# Reading an Interface: Designing a Binder for a Deaminase-Domain Protein

One glutamate stands out on this target. It sits in a loop beside a strand, offering a negative charge as well as a backbone that can hydrogen-bond. The target is a CMP/dCMP-type deaminase domain-containing protein, and the binder is a 66-residue helical miniprotein. All structures and binding outcomes here are computed predictions; none has been measured.

Target sequence: MADETIVLNQLDEARLARQLKWDRRFLEIAQKVADWSKDPSTKVGTIIIDRNNRLVSTGYNGFPQGVLDLPERYNDRNAKYSMIIHSELNAIIFAKRDLRGYTLYSYPLQPCDRCAGPIIQTGIKRCVAPPCPPDKDTRWQKSFQVAQTMFKEAGVRLDLIELSPKYLGGISA

Starting binder: MSEKKKIVMRAMVIYLVEEGFSKKKAKKEVKKYAKKVEKVGDDNEFIRLMFAKLGRIIKELKEEEQ

Predicted structure:
Amino acid sequence: MADETIVLNQLDEARLARQLKWDRRFLEIAQKVADWSKDPSTKVGTIIIDRNNRLVSTGYNGFPQGVLDLPERYNDRNAKYSMIIHSELNAIIFAKRDLRGYTLYSYPLQPCDRCAGPIIQTGIKRCVAPPCPPDKDTRWQKSFQVAQTMFKEAGVRLDLIELSPKYLGGISA
Amino acid sequence: MSEKKKIVMRAMVIYLVEEGFSKKKAKKEVKKYAKKVEKVGDDNEFIRLMFAKLGRIIKELKEEEQ
């Protein structure tokens, strides 16, 4: 009893420490994927990880392949929102496989309400993202709150983990 | 403080030590942030709030290092 209790407690905290280590590594990869986005104002990256911590898919927000990346489209709110594919959706589509039980990492923001539905329908069981910074735009907060409600009801775990300050050591900014 | 909250704090310390920070300083910073959210009764919400501060904990530890 005492030995089993000690081992279980040590395993629980060691498991959480290992999860933190991998989650931050994968969020850093999602951050690098986000840099590939051609959206001048909002760059979002997503990766999908299998049950064995292997990278299965990546995606960043952008216009569909073959649709021209004209700057005026990115600068026109209506055109951009009509044409843009979210990083989460791109990662799901490009995976070309069953995603049940997998983990999705998105950076710099959690999945919005529009992406929560597709994520749930894939069978992904866990999403990881940085916390949303305090934001004056209530539309962002409402969308994230709706997504959180959908994830909770569907049994999809959402973990908000603050990544280290951008470019550790201040080398670039 | 509940046992689950203590396990989370210890996990954060283990992670920070593995990243190369002093155990003494890591414990101090984790405890400092746990105190800021000590009123949260729900264990899962406590965990979420603590993980949401991990980057700031790391930043402060780097600022305190030799």
């Amino acid at each position: 009893m005492a030995d089993e209790t000690i081992v279980l407690n040590q395993l629980d905290e060691a498991r959480l420490a290992r999860q933190l280590k991998w989650d931050r590594r994968f969020l850093e990869i999602a951050q690098k994927v986000a840099d590939w986005s051609k959206d001048p104002s909002t760059k979002v990256g997503t990766i999908i990880i299998d049950r064995n911590n292997r990278l299965v898919s990546t995606g960043y927000n952008g216009f569909p392949q073959g649709v021209l990346d004209l700057p005026e489209r990115y600068n026109d709110r209506n055109a951009k929102y009509s044409m843009i594919i979210h990083s989460e959706l791109n990662a799901i589509i490009f995976a070309k496989r069953d995603l049940r039980g997998y983990t999705l990492y998105s950076y710099p923001l959690q999945p919005c309400d529009r992406c929560a539905g597709p994520i749930i329908q894939t069978g992904i069981k866990r999403c990881v993202a940085p916390p949303c910074p305090p934001d004056k735009d209530t539309r962002w907060q409402k969308s994230f709150q709706v997504a959180q409600t959908m994830f909770k009801e569907a049994g999809v775990r959402l973990d908000l983990i603050e990544l280290s300050p951008k470019y550790l050591g201040g080398i670039s900014a | 403080m509940s046992e689950k909250k203590k396990i989370v704090m210890r996990a954060m310390v283990i992670y920070l030590v593995e990243e190369g920070f002093s155990k003494k300083k890591a414990k101090k910073e984790v405890k400092k942030y746990a105190k800021k959210v000590e009123k949260v009764g729900d264990d899962n919400e406590f965990i979420r709030l603590m993980f949401a501060k991990l980057g700031r904990i790391i930043k402060e530890l780097k600022e305190e290092e030799q």

That glutamate is the target's E162. In the starting model, helix 3 of the binder reaches it through the backbones of F51, G55 and R56, and R56 adds a salt bridge. Helix 1 covers a target helix, where the binder's R10 pairs with the target's E13 and Y15 lies over L20, K21 and R24. Each variant below is compared with the best design so far.

## F51A + L54T

Problem: Two helix 3 residues shrink, F51 to alanine and L54 to threonine. Label the F51A + L54T variant as gain, loss or neutral with respect to predicted binding.

Solution: Loss, and a large one by prediction; the starting design stays. F51 rests against the target's L20 and I161, and L54 against L20 and R24. The variant gives no trustworthy pose, so its new contacts can't be read. Losing greasy bulk at both positions is a likely reason, but the two mutations can't be separated.

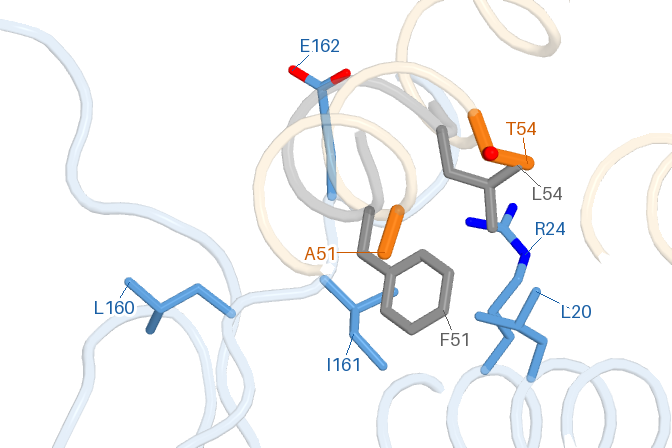
F51A + L54T beside the target's L20, R24, L160, I161 and E162, with the old side chains gray, the new ones orange and the target blue. Throughout, dashed lines are the polar contacts of just the one model drawn; some don't hold up in repeat predictions, and the text doesn't count them.

## I47Y

Problem: I47, on helix 3, has no steady contact with the target. Would I47Y leave the binder binding the target any differently from the best design so far?

Solution: Yes, more strongly, the model predicts, and I47Y is carried forward. Y47 now lies against the target's L16 and D159 and hydrogen-bonds to Q19, R157 and D159. A ring with a hydroxyl probably suits this mixed patch, which has both greasy and polar groups. This mutation is alone, so the gain belongs to it.

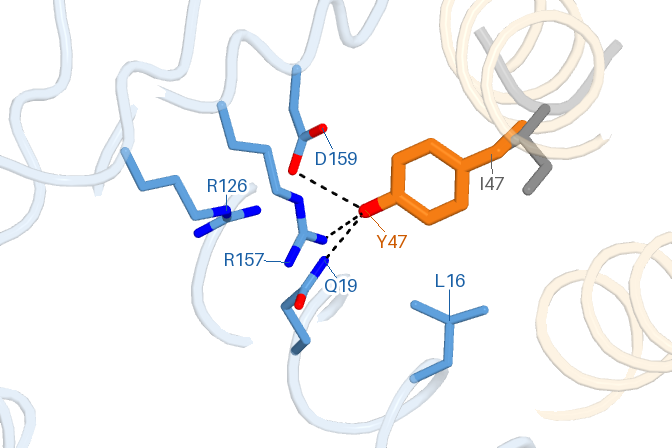
I47Y beside the target's L16, Q19, R126, R157 and D159.

## I7V + E18D + Y47F + R56M

Problem: I7V and E18D fall on helix 1, Y47F and R56M on helix 3. Does this combination make the binder a better predicted binder?

Solution: No, a worse one by prediction, so the best design so far stays. F47 still touches L16 and D159 but loses all three of Y47's hydrogen bonds. M56 only grazes E162, and the binder's E19 loses its salt bridge with R24. D18 gains one with K21, while V7 keeps its contacts. Lost polar partners may outweigh that gain, though the blame can't be assigned.

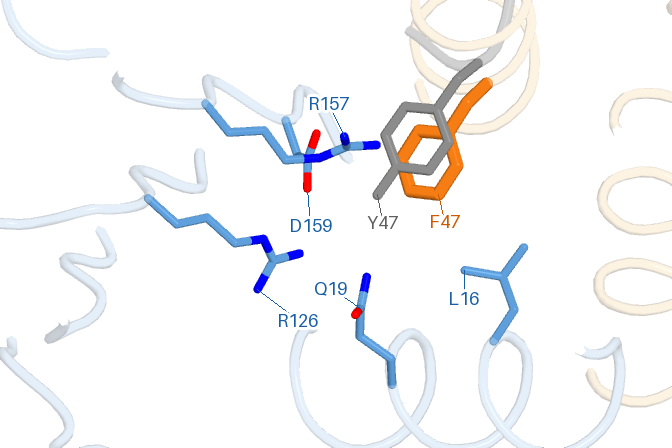
Y47F beside the target's L16, Q19, R126, R157 and D159.

## R10P

Problem: R10 sits within helix 1. Label the R10P variant as gain, loss or neutral with respect to predicted binding.

Solution: Loss, predicted to be large; R10 stays. Arginine lies against the target's E13 and forms a salt bridge with it. Proline has no charge to offer and fits poorly inside a helix, which probably explains why the model finds no dependable pose.

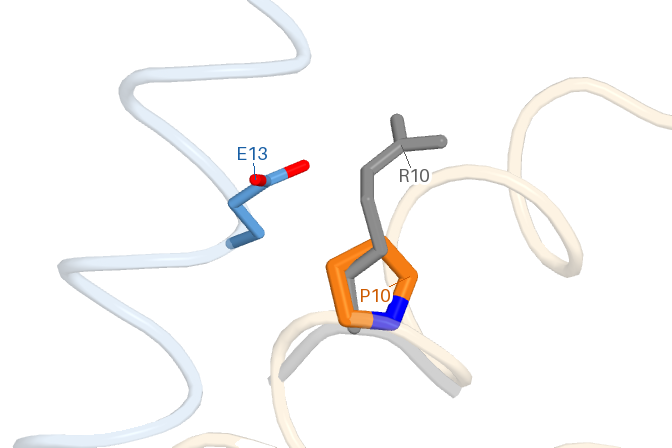
R10P beside the target's E13.

## F51L + K62Q

Problem: Both mutations are on helix 3: F51L trades an aromatic side chain for a smaller greasy one, and K62Q removes a charge. Would F51L + K62Q leave the binder binding the target any differently from the best design so far?

Solution: Yes, more strongly by prediction, and both mutations are carried forward. L51 keeps L20, I161 and the backbone pairing with E162, but gives up L16. Q62 makes only faint contact near K166. Elsewhere, L54 leaves L20, and G55 and R56 lose backbone hydrogen bonds to E162. The contacts don't explain this gain.

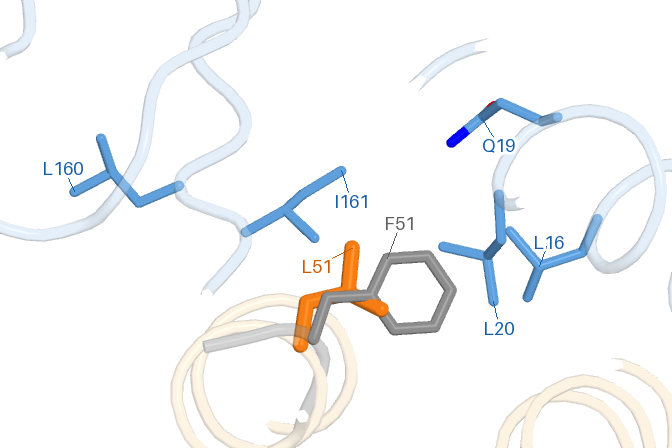
F51L beside the target's L16, Q19, L20, L160 and I161.

## R10D

Problem: At position 10 on helix 1, aspartate replaces arginine. Does R10D make this binder a better predicted binder?

Solution: No, a worse one in the model, and R10 remains. The salt bridge with the target's E13 disappears, and D10 still sits against that residue. Two negative charges now face each other, so repulsion is the likely reason.

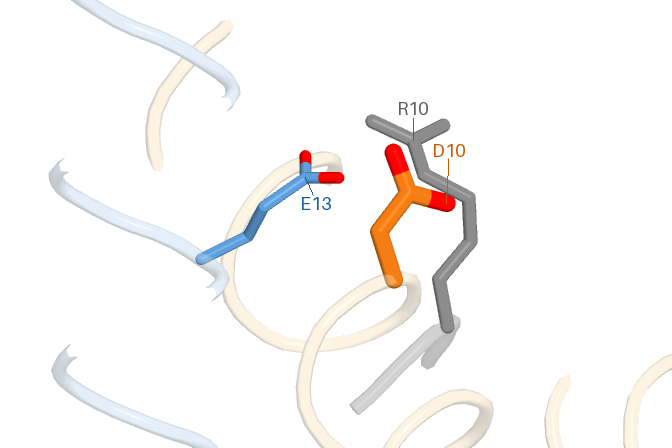
R10D beside the target's E13.

## I14F + K59E

Problem: I14F enlarges a helix 1 side chain, while K59E reverses a charge on helix 3. Label the I14F + K59E variant as gain, loss or neutral with respect to predicted binding.

Solution: Loss, a large one by prediction; neither mutation is kept. F14 touches the target's A17 just as I14 does, and E59 gains a contact with P165 where K59 has none. The listed contacts don't account for the drop. The larger ring may fit poorly, but K59E could matter too.

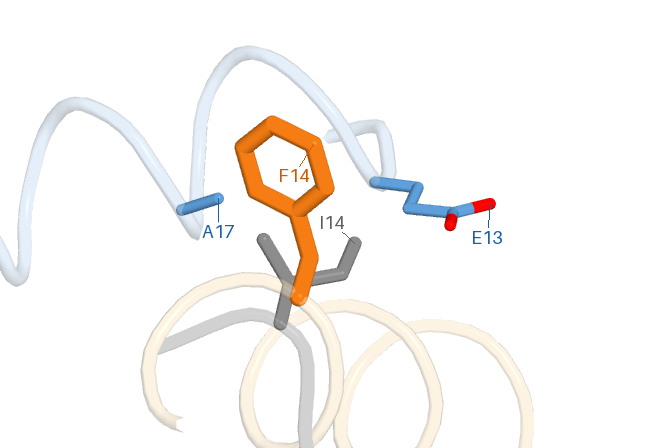
I14F beside the target's E13 and A17.

## E3D + L51M + I58T

Problem: E3D lies on helix 1, L51M and I58T on helix 3. Would this variant bind the target any differently from the best design so far?

Solution: Yes, much more weakly, according to the prediction, and the best design so far stands. M51 keeps L20 and the backbone pairing with E162 but loses I161. T58 still rests against S164, and position 3 has no steady contact either way. The lost greasy contact may contribute, though it seems small for such a large drop.

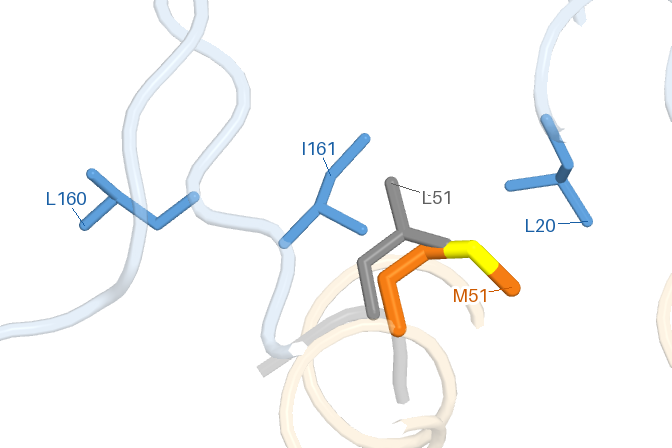
L51M beside the target's L20, L160 and I161.

## Y15Q + R56L + K59R + Q62L

Problem: Y15Q changes helix 1; R56L, K59R and Q62L change helix 3. Do they make this binder a better predicted binder?

Solution: No, a far worse one by prediction, and none is kept. Q15 still touches the target's L20 and K21, and L56 grazes E162 as R56 does. R59 gains P165, while L62 keeps only a faint contact there. The loss of Y15's aromatic ring is a plausible cause, but four mutations arrive together.

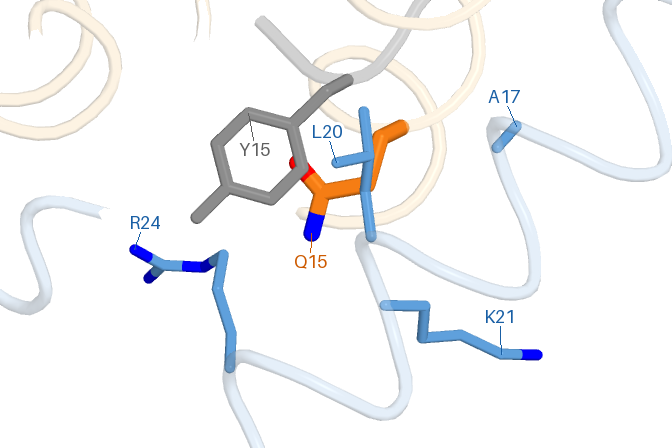
Y15Q beside the target's A17, L20, K21 and R24.

## E3T + R10N + M12F + G55R

Problem: E3T, R10N and M12F are on helix 1, and G55R is on helix 3. Label this variant as gain, loss or neutral with respect to predicted binding.

Solution: Loss, and the model makes it large; all four are dropped. N10 hydrogen-bonds to E13 but can't replace R10's salt bridge. F12 gains L20, and R55 gains a salt bridge with E162 in place of G55's backbone pairing. Y47 loses R157 and D159, and T3 touches nothing steadily. Bulk at position 55 may disturb the close fit there, but the set can't isolate it.

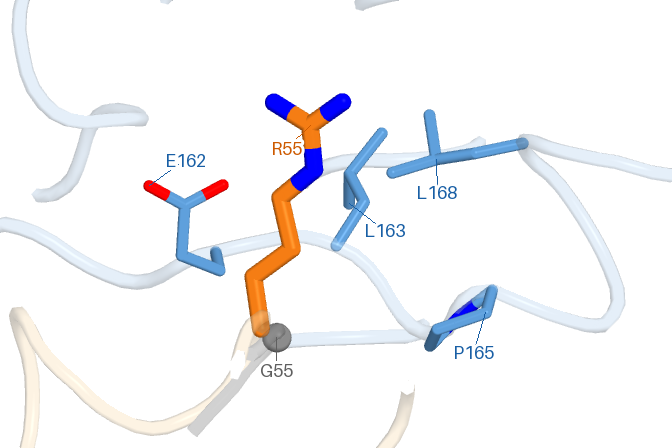
G55R beside the target's E162, L163, P165 and L168.

## A11G + R48Q + E65Q

Problem: A11G trims helix 1, R48Q removes a charge from helix 3, and E65Q changes the tail. Would this variant bind the target any differently from the best design so far?

Solution: Yes, more strongly, the prediction says, and all three are carried forward. G11 only brushes E13, L16 and A17, which A11 covers more fully. Q48 gains hydrogen bonds to D159 and the backbone of L158, a plausible source of the gain. Y15 also reaches A17, and R56's backbone bonds to E162 again, while Y47 loses L16 and R157. Position 65 makes no steady contact.

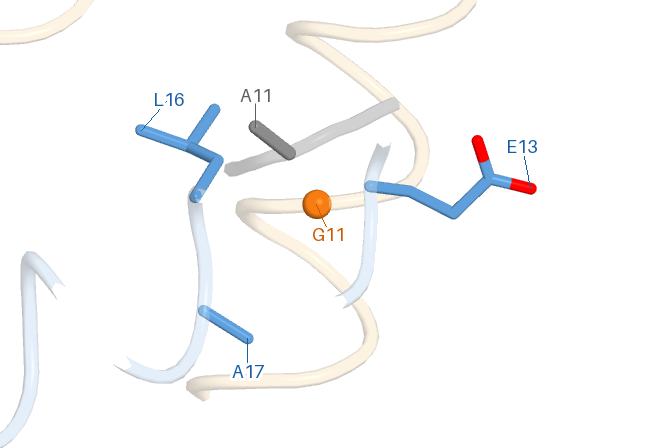
A11G beside the target's E13, L16 and A17.

## K4E + V8I + G11A + Q62L

Problem: K4E, V8I and G11A are on helix 1, and Q62L is on helix 3. Does this set make the binder a better predicted binder?

Solution: No, a worse one by prediction, so the best design so far stays. A11 regains fuller contact with E13, L16 and A17, and I8 keeps L16. E4 loses K4's hydrogen bond to the target's N9, L62 makes only faint contact, and Y47 loses D159. Fewer polar links may explain the drop, but no single mutation can be blamed.

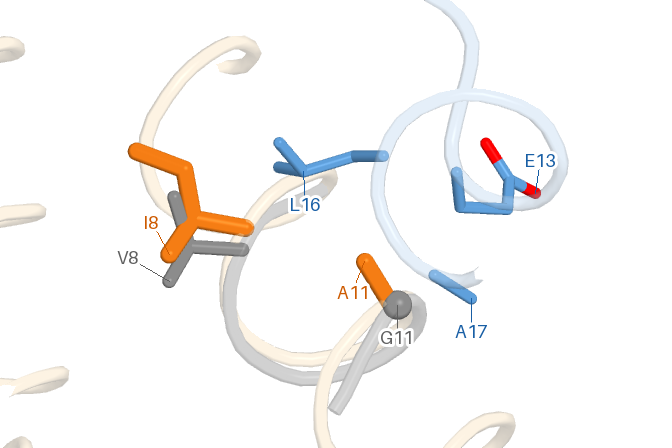
G11A and V8I beside the target's E13, L16 and A17.

## Y15E + E19V + N44T

Problem: Y15E and E19V alter helix 1, and N44T alters helix 3. Label the variant as gain, loss or neutral with respect to predicted binding.

Solution: Loss, a large one in the prediction; nothing is carried forward. E15 keeps Y15's neighbors and forms a salt bridge with R24, but V19 gives up E19's own. T44 loses N44's hydrogen bond to the target's E4, Q48 loses D159 and L158, and L51 loses its backbone pairing with E162. The new charge pair evidently doesn't compensate, whichever mutation does the damage.

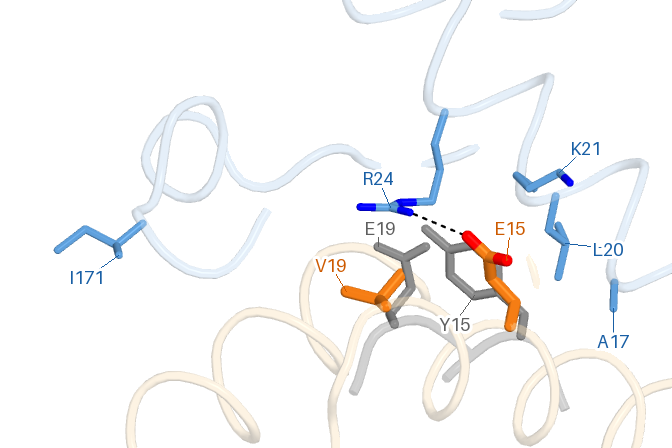
Y15E and E19V beside the target's A17, L20, K21, R24 and I171.

## K4Q + K28R + E29I + I58A

Problem: K4Q is on helix 1, K28R and E29I on helix 2, and I58A on helix 3. Would the variant bind the target any differently from the best design so far?

Solution: Yes, more strongly by prediction, and all four are carried forward. Q4 loses the link to N9, and A58 trades S164 for a faint touch on L168. Positions 28 and 29 make no steady contact before or after. Meanwhile Y47 regains R157, G55's backbone bonds to E162, and R56 rests against E162. Those recovered contacts fit the gain, but its source among the mutations is unclear.

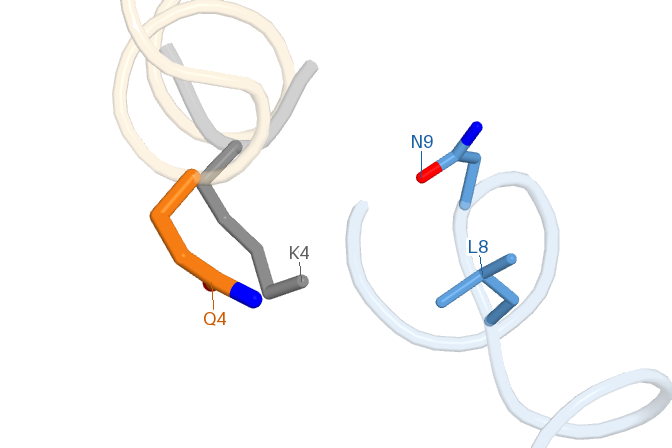
K4Q beside the target's L8 and N9.

## E3M + Y15V

Problem: Both mutations are on helix 1, and both bring in greasy side chains. Do E3M and Y15V make this binder a better predicted binder?

Solution: No, a far worse one in the model; Y15 stays. V15 still touches A17, L20 and K21, and M3 touches nothing steadily. Y47 loses its hydrogen bond to R157, though N44 gains one. The absent aromatic ring is a reasonable suspect, since the nearby contacts hardly change.

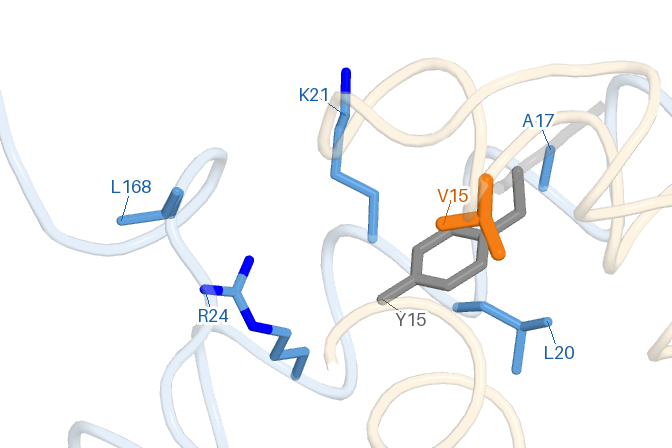
Y15V beside the target's A17, L20, K21, R24 and L168.

## E19W + Q48S + G55R

Problem: E19W is on helix 1, Q48S and G55R on helix 3. Label this variant as gain, loss or neutral with respect to predicted binding.

Solution: Loss, predicted to be large, and the best design so far stays. It has E19 paired with R24, Q48 bonded to D159, and G55's backbone bonded to E162. The variant yields no reliable pose, so the fate of each contact is unknown. Losing E19's charge or crowding position 55 could be responsible.

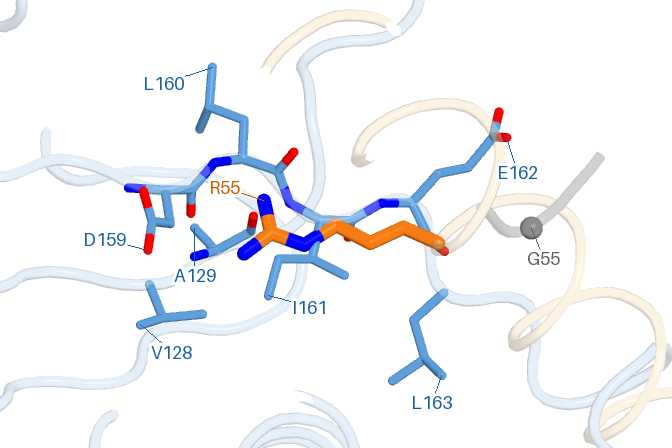
G55R beside the target's V128, A129, D159, L160, I161, E162 and L163.

## The final design

The best design overall is the K4Q + K28R + E29I + I58A variant, which also carries I47Y, F51L, K62Q, A11G, R48Q and E65Q. It is predicted to bind far better than the starting design, with a confidently modelled interface.

Final binder: MSEQKKIVMRGMVIYLVEEGFSKKKAKRIVKKYAKKVEKVGDDNEFYQLMLAKLGRIAKELQEEQQ

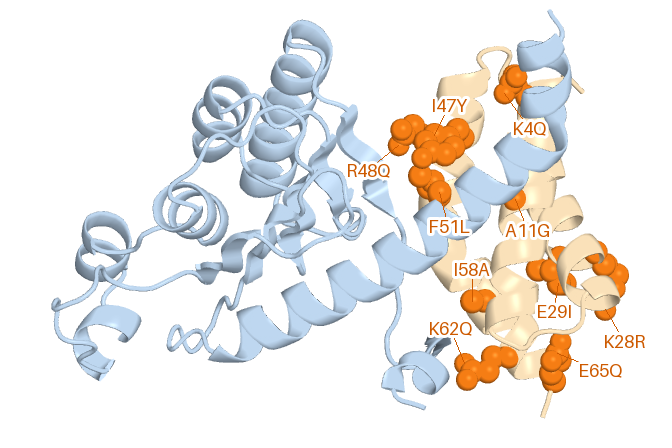
The whole final complex, with the target pale blue, the binder pale orange and the side chains that differ from the start shown as orange spheres.

## What this target wants from a binder

On helix 1, the predictions favor a positive charge at position 10, facing the target's E13. Proline and aspartate each lose on their own, and asparagine appears only in a losing set. Position 15 seems to want an aromatic ring over A17, L20 and K21: glutamine, glutamate and valine all appear in large losses, though always in company. Keeping E19 opposite R24 also looks wise, with the same doubt.

On helix 3, tyrosine at 47 has the clearest support, as it gains alone by reaching Q19, R157 and D159. Position 48 appears to suit glutamine, which can reach D159. Leucine serves at 51 against I161, while alanine and methionine there appear in losing sets. Glycine at 55 keeps the backbone close to E162, and arginine there accompanies two large losses. R56 adds a charge that matches E162.

The predictions therefore favor matching the target's charges, keeping Y47's hydroxyl, and avoiding bulk at 55. They also warn against counting contacts alone: glycine at 11 arrives with a gain despite touching less.